# Nanobody design against a Couchioplanes caeruleus phosphotransferase

Target, a phosphotransferase from Couchioplanes caeruleus: MVALSSESVAAWSGIELVERLAGGARNEVVLARRGGRRVVVRRSARSLAALEWELDLLNHLASHGIGVPRLVATDDGRRHVDGVQVHEFVDGRRPRDRPDRQR

Starting nanobody, numbered sequentially along the chain: EVQLVESGGGLVQAGDSLRLSCTASGRISSNAIFAWFRQAPGKEREFVSVIKWSDGDTDYADSVRGRFSISADSAKNTVYLQMNSLKPEDTAVYYCAVVQLYYPGPVPVMAFTAHWGQGTQVTVSS

This is the structural model for those sequences.
């Protein structure tokens, strides 16, 4: 219920929240910066166990060269805190703006 | 929300083959990525194989390369894992998973959703 704030990301040094993004159904997503780099802050409503499985999947896909948002661990090496995760920014495009046939 | 249902598990003998299926209910985007993982009793989850929905590109864990083959049938919203030359160490619960990539606005940033199946047991006796 409480919106993501500087306190929500205190475990990652140097994060400055910038702009809330249009989220997925189950996630709050905020664009942020860490140092000179853009990152994405995500808060999941999923259980701890479900979140761990999601992050394992992403890690394995990334290690195989698939362009998924890589996880940024906390300063002390945790993957998430209170459902909050930080991912690297990956430039993308909106699927909704690309119909499945030519005009 | 996407749901994944695995099937095809069972008890087999070493050297046998088995084919697992994973059927997705719901809409699957063209840039979805399907994977198989497995977990033996008392062990960590282990990556098995991955397939990209868009182009059929695949990869495998070294422990199964040359024995297992992942494939997709987009008309049936189904991914398969063909497991040949099974060994007792392949005994595990096998999980199907999918990551769907999407781009929230107003900034064009890639985001994702992830879903896991409930698993299907494969037991390989010596």
């Amino acid at each position: 219920m409480v919106a993501l704030s500087s306190e929500s990301v205190a475990a990652w040094s140097g994060i400055e929240l910038v702009e809330r993004l249009a989220g997925g159904a189950r996630n709050e997503v905020v664009l942020a910066r860490r140092g000179g780099r853009r990152v994405v802050v995500r808060r999941s409503a999923r259980s701890l166990a479900a979140l761990e499985w999601e992050l394992d999947l992403l890690n394995h896909l990334a290690s195989h060269g698939i362009g998924v948002p890589r996880l940024v661990a906390t300063d002390d090496g945790r993957r998430h805190v209170d459902g909050v995760q930080v991912h690297e920014f990956v430039d993308g495009r909106r699927p909704r703006d690309r119909p499945d046939r030519q005009r | 929300e996407v749901q994944l249902v695995e099937s095809g598990g069972g008890l087999v003998q070493a050297g046998d083959s088995l084919r697992l299926s994973c059927t997705a209910s719901g809409r699957i985007s063209s840039n979805a990525i399907f994977a198989w993982f497995r977990q033996a009793p008392g062990k960590e989850r282990e990556f098995v194989s991955v397939i990209k929905w868009s182009d059929g590109d695949t990869d495998y864990a070294d422990s199964v390369r040359g024995r297992f083959s992942i494939s997709a049938d987009s008309a049936k919203n189904t991914v398969y894992l063909q497991m040949n030359s099974l060994k007792p160490e392949d005994t595990a619960v096998y999980y199907c998973a999918v990551v769907q990539l999407y781009y929230p606005g107003p900034v064009p940033v890639m985001a994702f959703t992830a879903h896991w199946g409930q698993g299907t047991q494969v037991t390989v006796s010596s």

All structures and binding outcomes described here were computed rather than measured.

## 1. M110->L and F112->Y

In CDR3, M110 touched target P69 and V90, while F112 lay against target R42, L58, P69 and H87. With M110->L and F112->Y, the modelled complex appeared as stable as the baseline, the starting design, which was retained. L110 preserved methionine's contacts, including a backbone hydrogen bond to V90, and Y112 added hydrogen bonds to target E54 and R42. Losses elsewhere, at binder V50 and Y102, may have offset these gains.

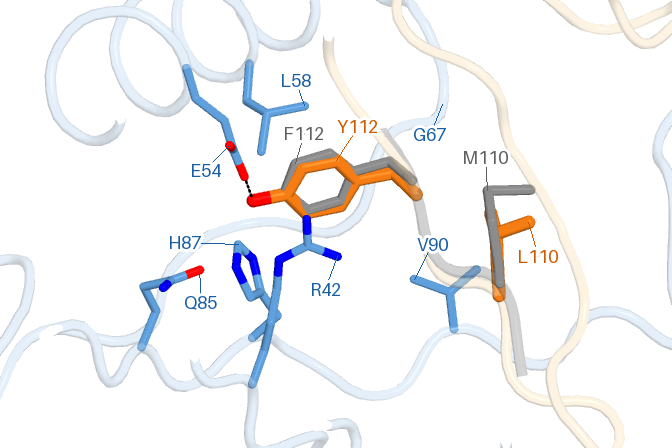
M110->L and F112->Y near target R42, E54 and V90, with old side chains gray, new ones orange and target residues blue. In every panel, a dashed line is a polar contact in that particular model; some don't hold up in repeat predictions, and the text doesn't count them.

## 2. P106->S and A114->V

In CDR3, P106 grazed target E19 and L21; A114 touched target E54 and hydrogen-bonded through its backbone to target R46. Predicted binding held steady with P106->S and A114->V, and neither was kept. S106 only brushed E19, and V114 reproduced alanine's contacts, so the extra bulk apparently found no new partner.

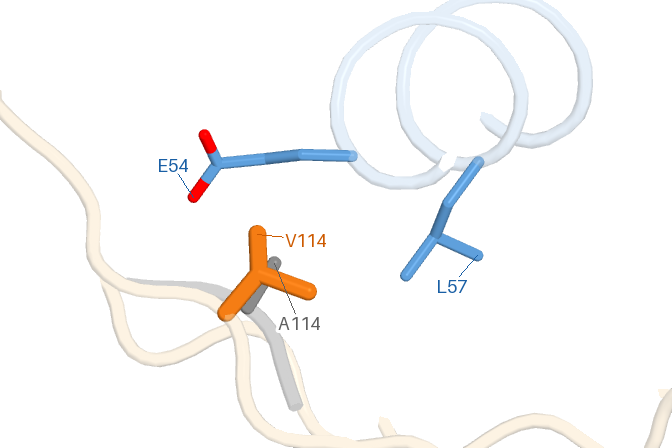
A114->V beside target E54 and L57.

## 3. Y103->P and F112->Y

Y103->P changed a CDR3 residue resting on target G92, while F112->Y altered the ring beside target R42 and L58. The likely result was no change in binding, and the baseline stood. P103 still touched G92 and Y112 hydrogen-bonded to target E54, but the pose shifted and neighbouring binder residues Y102 and P104 lost contacts, perhaps cancelling any benefit.

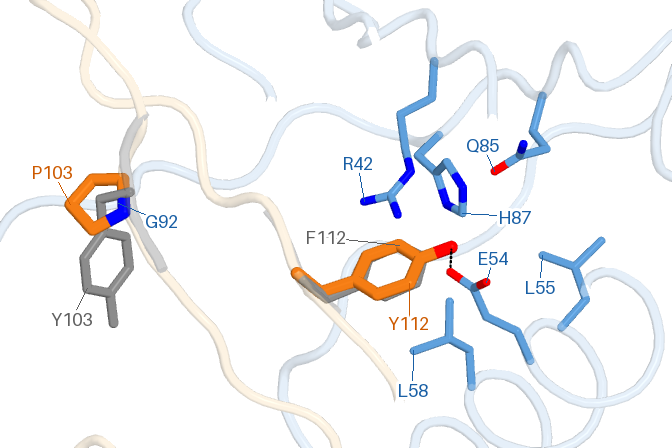
Y103->P and F112->Y with target G92, R42, E54 and L58.

## 4. Y103->L and V107->I

Y103->L and V107->I replaced CDR3 residues touching target G92 and L21, respectively. Predicted affinity was maintained, and the edits were set aside. L103 stayed on G92, while I107 exchanged L21 for target E19 and L31. Binder D57 gained a salt bridge to target R98, but other packing was lost, suggesting an even trade.

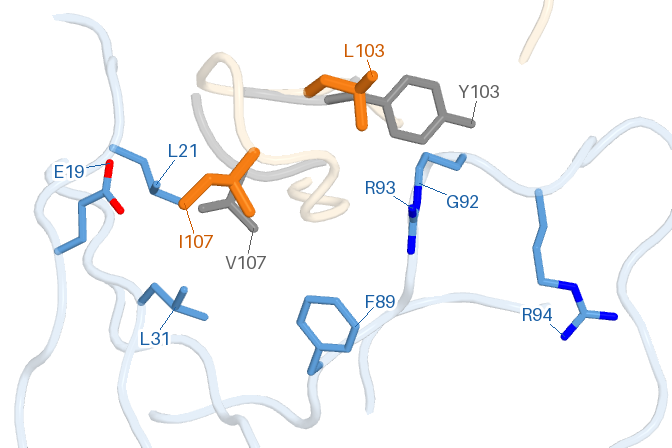
Y103->L and V107->I near target E19, L21, L31 and G92.

## 5. Y102->K and A114->K

In CDR3, Y102 hydrogen-bonded to the backbone of target G24, and A114 sat against target E54 and R46. Following Y102->K and A114->K, the binder was predicted to bind more weakly, and both were dropped. No reliable pose emerged, so contacts could not explain the result. A long cation near R46 may have been unfavourable, but neither lysine was tested alone.

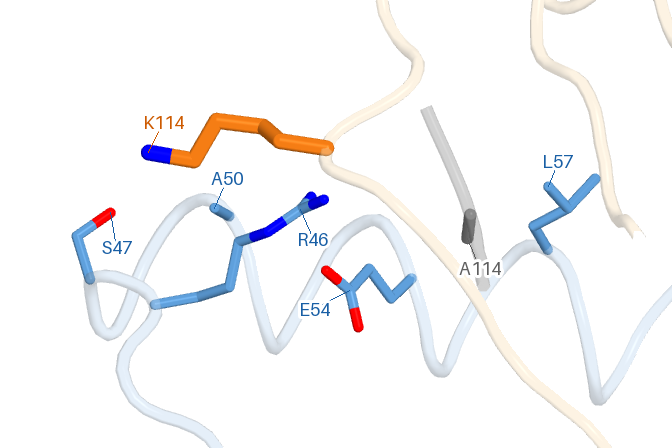
A114->K laid onto the earlier design's pose, near target R46, A50 and E54.

## 6. I33->L and F112->E

CDR1 residue I33 covered target L61 and I66, and F112 lay against target R42, L58, P69 and H87. Carrying I33->L and F112->E, the modelled complex appeared less stable, so the variant was discarded. L33 kept its partners, but E112 made only a backbone hydrogen bond to R42, and the pose moved. Replacing the ring with a carboxylate near target E54 was the more plausible cause.

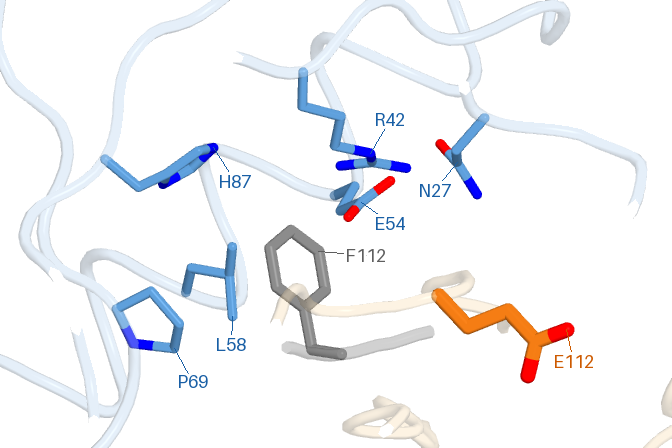
F112->E among target R42, E54, L58 and P69.

## 7. V50->A and F112->I

V50->A shortened a CDR2 side chain touching target L61 and I66, and F112->I removed the aromatic ring from CDR3's contact with target R42, L58, P69 and H87. Predicted binding deteriorated, and neither was retained. A50 of the binder scarcely reached L61, while I112 kept only L58 and P69. Despite gains elsewhere in CDR3, the smaller side chains probably left both sites underfilled.

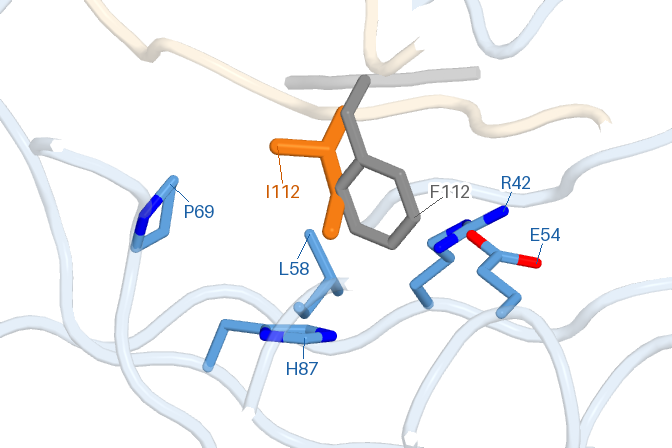
F112->I near target R42, L58, P69 and H87.

## 8. F112->K

F112->K alone replaced the ring lying between target R42, L58, P69 and H87. Worse binding was the likely outcome, and the baseline remained. K112 formed a salt bridge with target E54 and a hydrogen bond to H87, but it brought positive charge close to R42, lost P69 and shifted the pose. The new polar contacts apparently could not repay that repulsion and the lost aromatic packing.

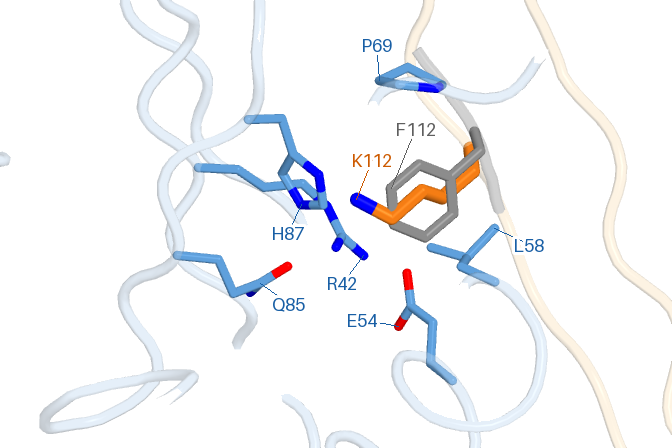
F112->K with target R42, E54 and H87.

## 9. V99->N and G105->R

In CDR3, V99 rested on L57 and L61 of the target helix, and G105 lightly touched target L21 and A22. With V99->N and G105->R, predicted affinity worsened and the pair was rejected. No pose could be assigned with confidence. An amide against the leucines could have been costly, as could losing glycine's flexibility, but the effects were inseparable.

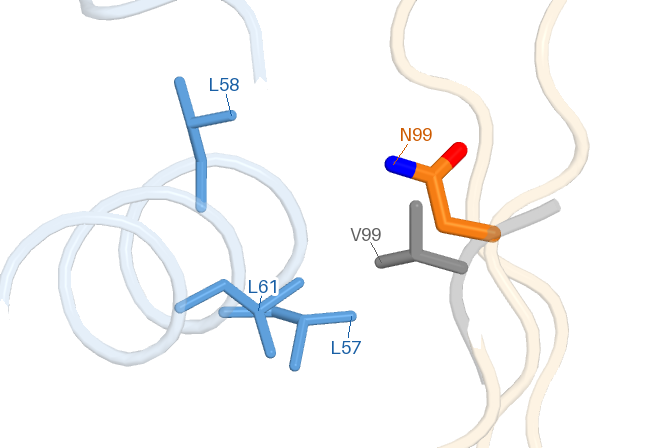
V99->N beside target L57, L58 and L61.

## 10. V50->I and A97->N

V50 in CDR2 touched target L61 and I66, and A97 in CDR3 touched target L57. Following V50->I and A97->N, the binder was predicted to bind more strongly, and this variant became the baseline. I50 additionally reached target H64, while N97 kept L57 and both touched and hydrogen-bonded to target W53. Binder W116 also gained packing on target R46 and A50. Fuller coverage of the helix probably helped, although neither edit was isolated.

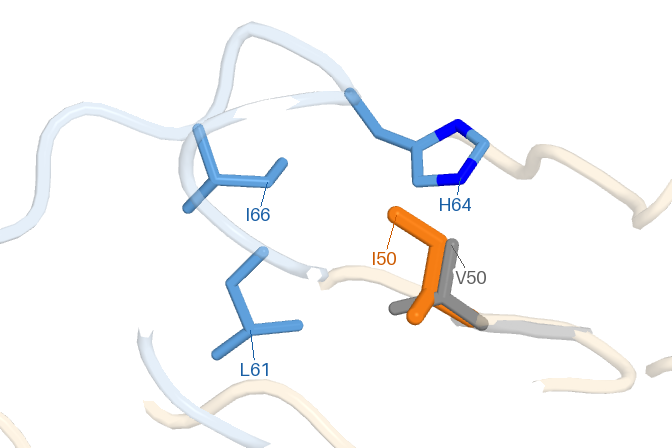
V50->I near target L61, H64 and I66.

## 11. A114->V

A114->V was now made alone, at the CDR3 position touching target E54 and R46. The modelled complex appeared less stable than the baseline, and alanine was kept. V114 held the same partners, but binder N97 lost its hydrogen bond to target W53, and binder W116 lost its packing there. The branched side chain may have disturbed an arrangement absent from variant 2, which lacked N97.

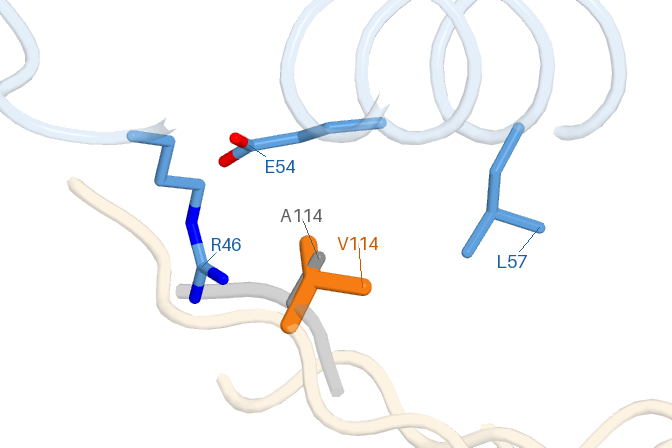
A114->V with target R46, E54 and L57.

## 12. M110->L and F112->Y

M110->L and F112->Y were repeated on the new baseline, where M110 touched target P69 and V90, and F112 touched target R42, E54, L58, P69 and H87. Predicted binding improved, and both edits were carried forward. L110 conserved its contacts, while Y112 kept the ring's packing and added hydrogen bonds to E54 and, through its backbone, R42. Binder R45 lost its salt bridge to target D56.

Tyrosine plausibly suited this mixed surface by pairing a flat ring with an uncharged hydroxyl. However, the same pair had been neutral in variant 1, so its benefit apparently depended on the background.

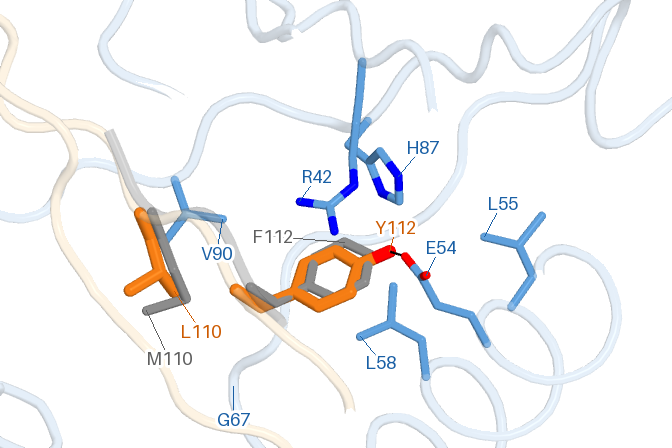
M110->L and F112->Y beside target R42, E54, L58 and V90.

## 13. N31->T and P108->G

N31 in CDR1 grazed target D97; P108 in CDR3 touched target R93 and shared a backbone hydrogen bond with target G92. For N31->T and P108->G, the prediction was much worse binding, and both were abandoned. T31 made no lasting contact, and G108 kept the hydrogen bond but lost R93. Binder V107 also left target L21 and L31. Exchanging rigid proline for glycine may have loosened the loop, though N31->T could have contributed.

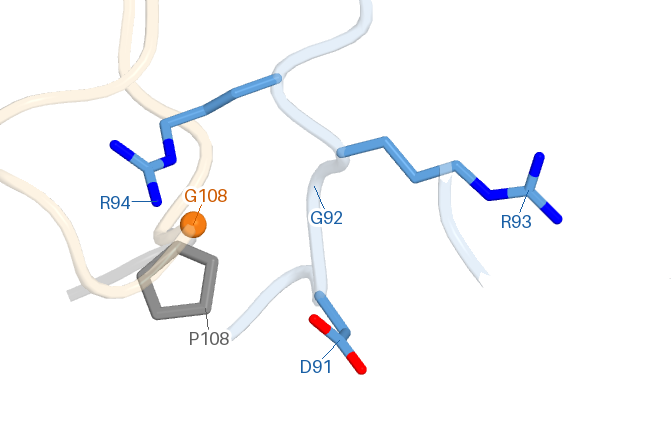
P108->G near target G92 and R93.

## 14. Y103->M

Y103->M changed the CDR3 residue resting on target G92. Predicted affinity improved, and the variant became the baseline. M103 touched both G92 and target R93, while binder V109 gained target L21 and binder L110 gained G92. Proline and leucine had reached only G92 in earlier paired edits, so methionine's long, flexible chain may have fitted this loop better.

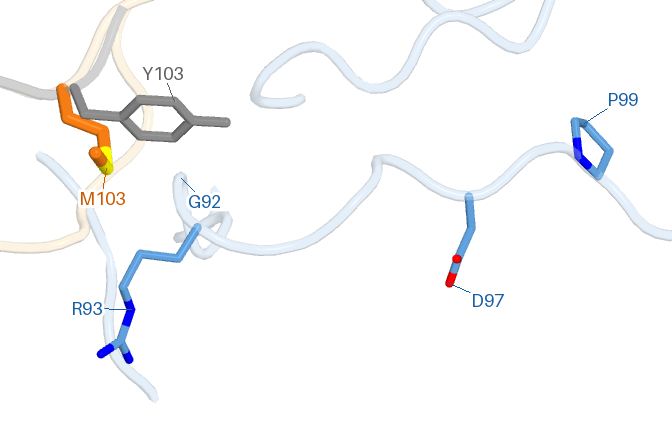
Y103->M with target G92 and R93.

## 15. I33->P and V109->I

I33 in CDR1 touched target L61 and I66, and V109 in CDR3 touched target L21, V40 and F89. Following I33->P and V109->I, the binder was predicted to bind far more weakly, and neither was kept. Both residues retained their partners, although binder P104 lost target A22 and binder Y112 lost target P69. These changes hardly explained so large a drop; backbone strain from proline or crowding by isoleucine was possible.

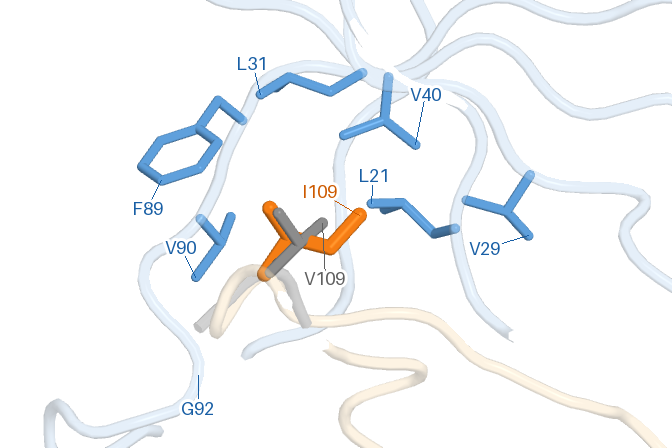
V109->I among target L21, V40 and F89.

## 16. Y102->R

Y102 in CDR3 now only skimmed target A22, G23, G24 and V29. Carrying Y102->R, the modelled complex appeared much less stable, and tyrosine was retained. R102 made no persistent target contact, but so small a loss did not account for the outcome. Together with the lysine variant, this suggested that the position disfavoured cations or needed its ring to shape the loop.

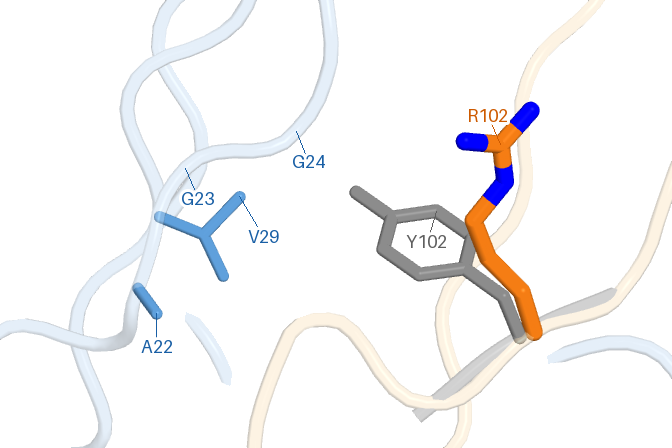
Y102->R near target A22, G23, G24 and V29.

## 17. Y112->R and A114->G

In CDR3, Y112 packed among target R42, E54, L58, P69 and H87, and A114 touched target E54 and R46. Predicted binding deteriorated sharply with Y112->R and A114->G, leaving the baseline unchanged. The pose shifted, with R112 merely brushing target R42 and Q102, and G114 brushing R46. Both positions lost their packing and hydrogen bonds, probably removing a central anchor.

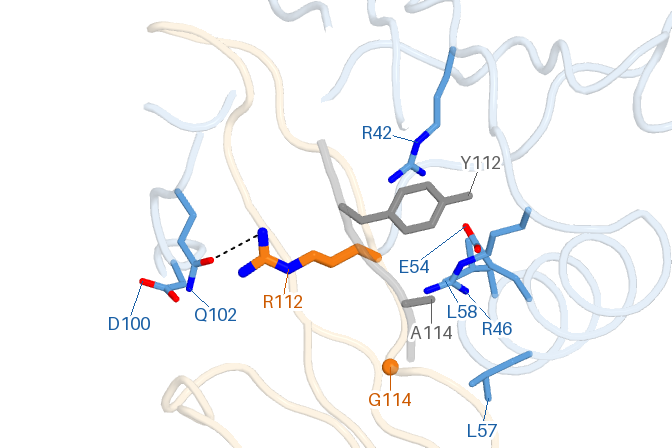
Y112->R and A114->G with target R42, R46, E54 and L58.

## 18. Y112->N

Y112->N alone replaced the ring that covered target L58, P69 and H87 and hydrogen-bonded to target E54. Much worse binding was likely, and the edit was rejected. N112 only grazed target N27, R42 and R46, the pose moved, and binder N97 lost its hydrogen bond to target W53. A short amide apparently could not replace tyrosine's reach and packing surface.

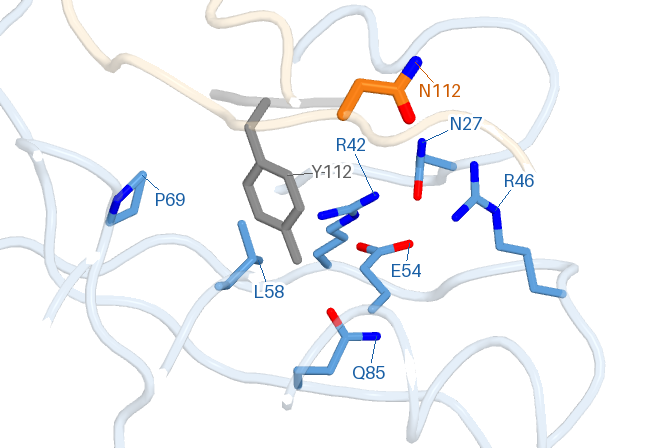
Y112->N near target N27, R42, R46 and E54.

## 19. T113->E

T113->E altered a CDR3 residue in marginal contact with target R42. Predicted affinity worsened, and threonine was kept. E113 formed no salt bridge with R42 and only skimmed target G24 and A25. The contacts offered little explanation, although an unpaired charge at the interface may have carried a desolvation cost.

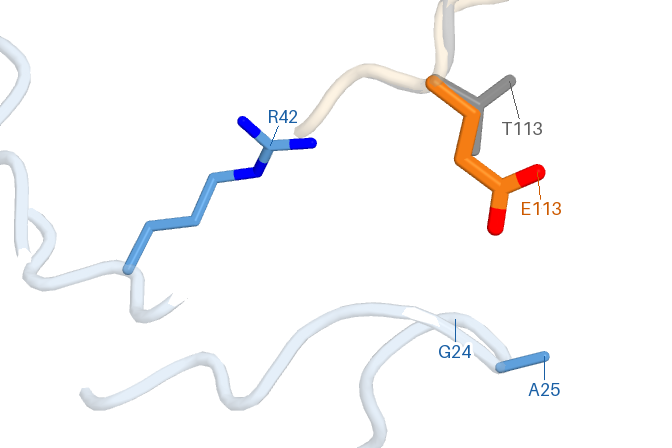
T113->E beside target G24, A25 and R42.

## What the predictions favoured

The best design was variant 14, which combined V50->I, A97->N, Y103->M, M110->L and F112->Y. It had a confidently modelled interface and was predicted to bind far better than the start.

Final sequence: EVQLVESGGGLVQAGDSLRLSCTASGRISSNAIFAWFRQAPGKEREFVSIIKWSDGDTDYADSVRGRFSISADSAKNTVYLQMNSLKPEDTAVYYCNVVQLYMPGPVPVLAYTAHWGQGTQVTVSS

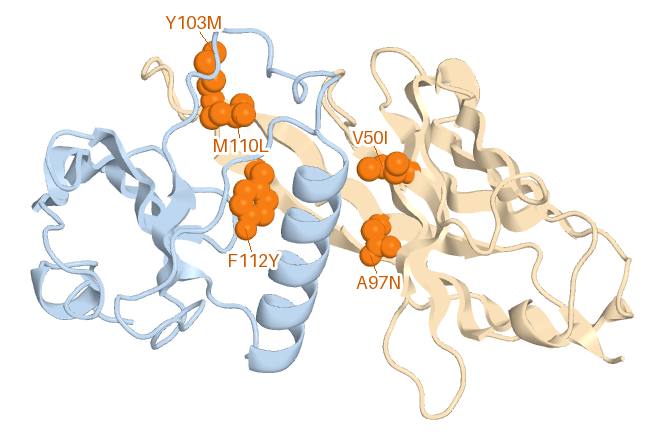
The final complex, with the target pale blue, the binder pale orange and side chains differing from the start as orange spheres.

The predictions favoured an aromatic residue at binder position 112, with tyrosine able both to pack among target R42, L58, P69 and H87 and to hydrogen-bond to target E54. Along the target helix and adjoining I66, they favoured nonpolar coverage by binder I33, F37, F47, I50, V99 and W116, with N97 hydrogen-bonding to target W53. Against the target's loops, they favoured flexible methionine at binder 103, small nonpolar residues at 107 and 109 near target L21, and backbone pairing of binder P108 and L110 with target G92 and V90.

The changes to avoid, on these predictions, were nonaromatic residues at binder 112, cations at 102, glutamate at 113 and departures from alanine at 114 once I50 and N97 were present. Proline at 33, glycine at 108, alanine at 50 and asparagine at 99 were also suspect, although each was tested only alongside another edit.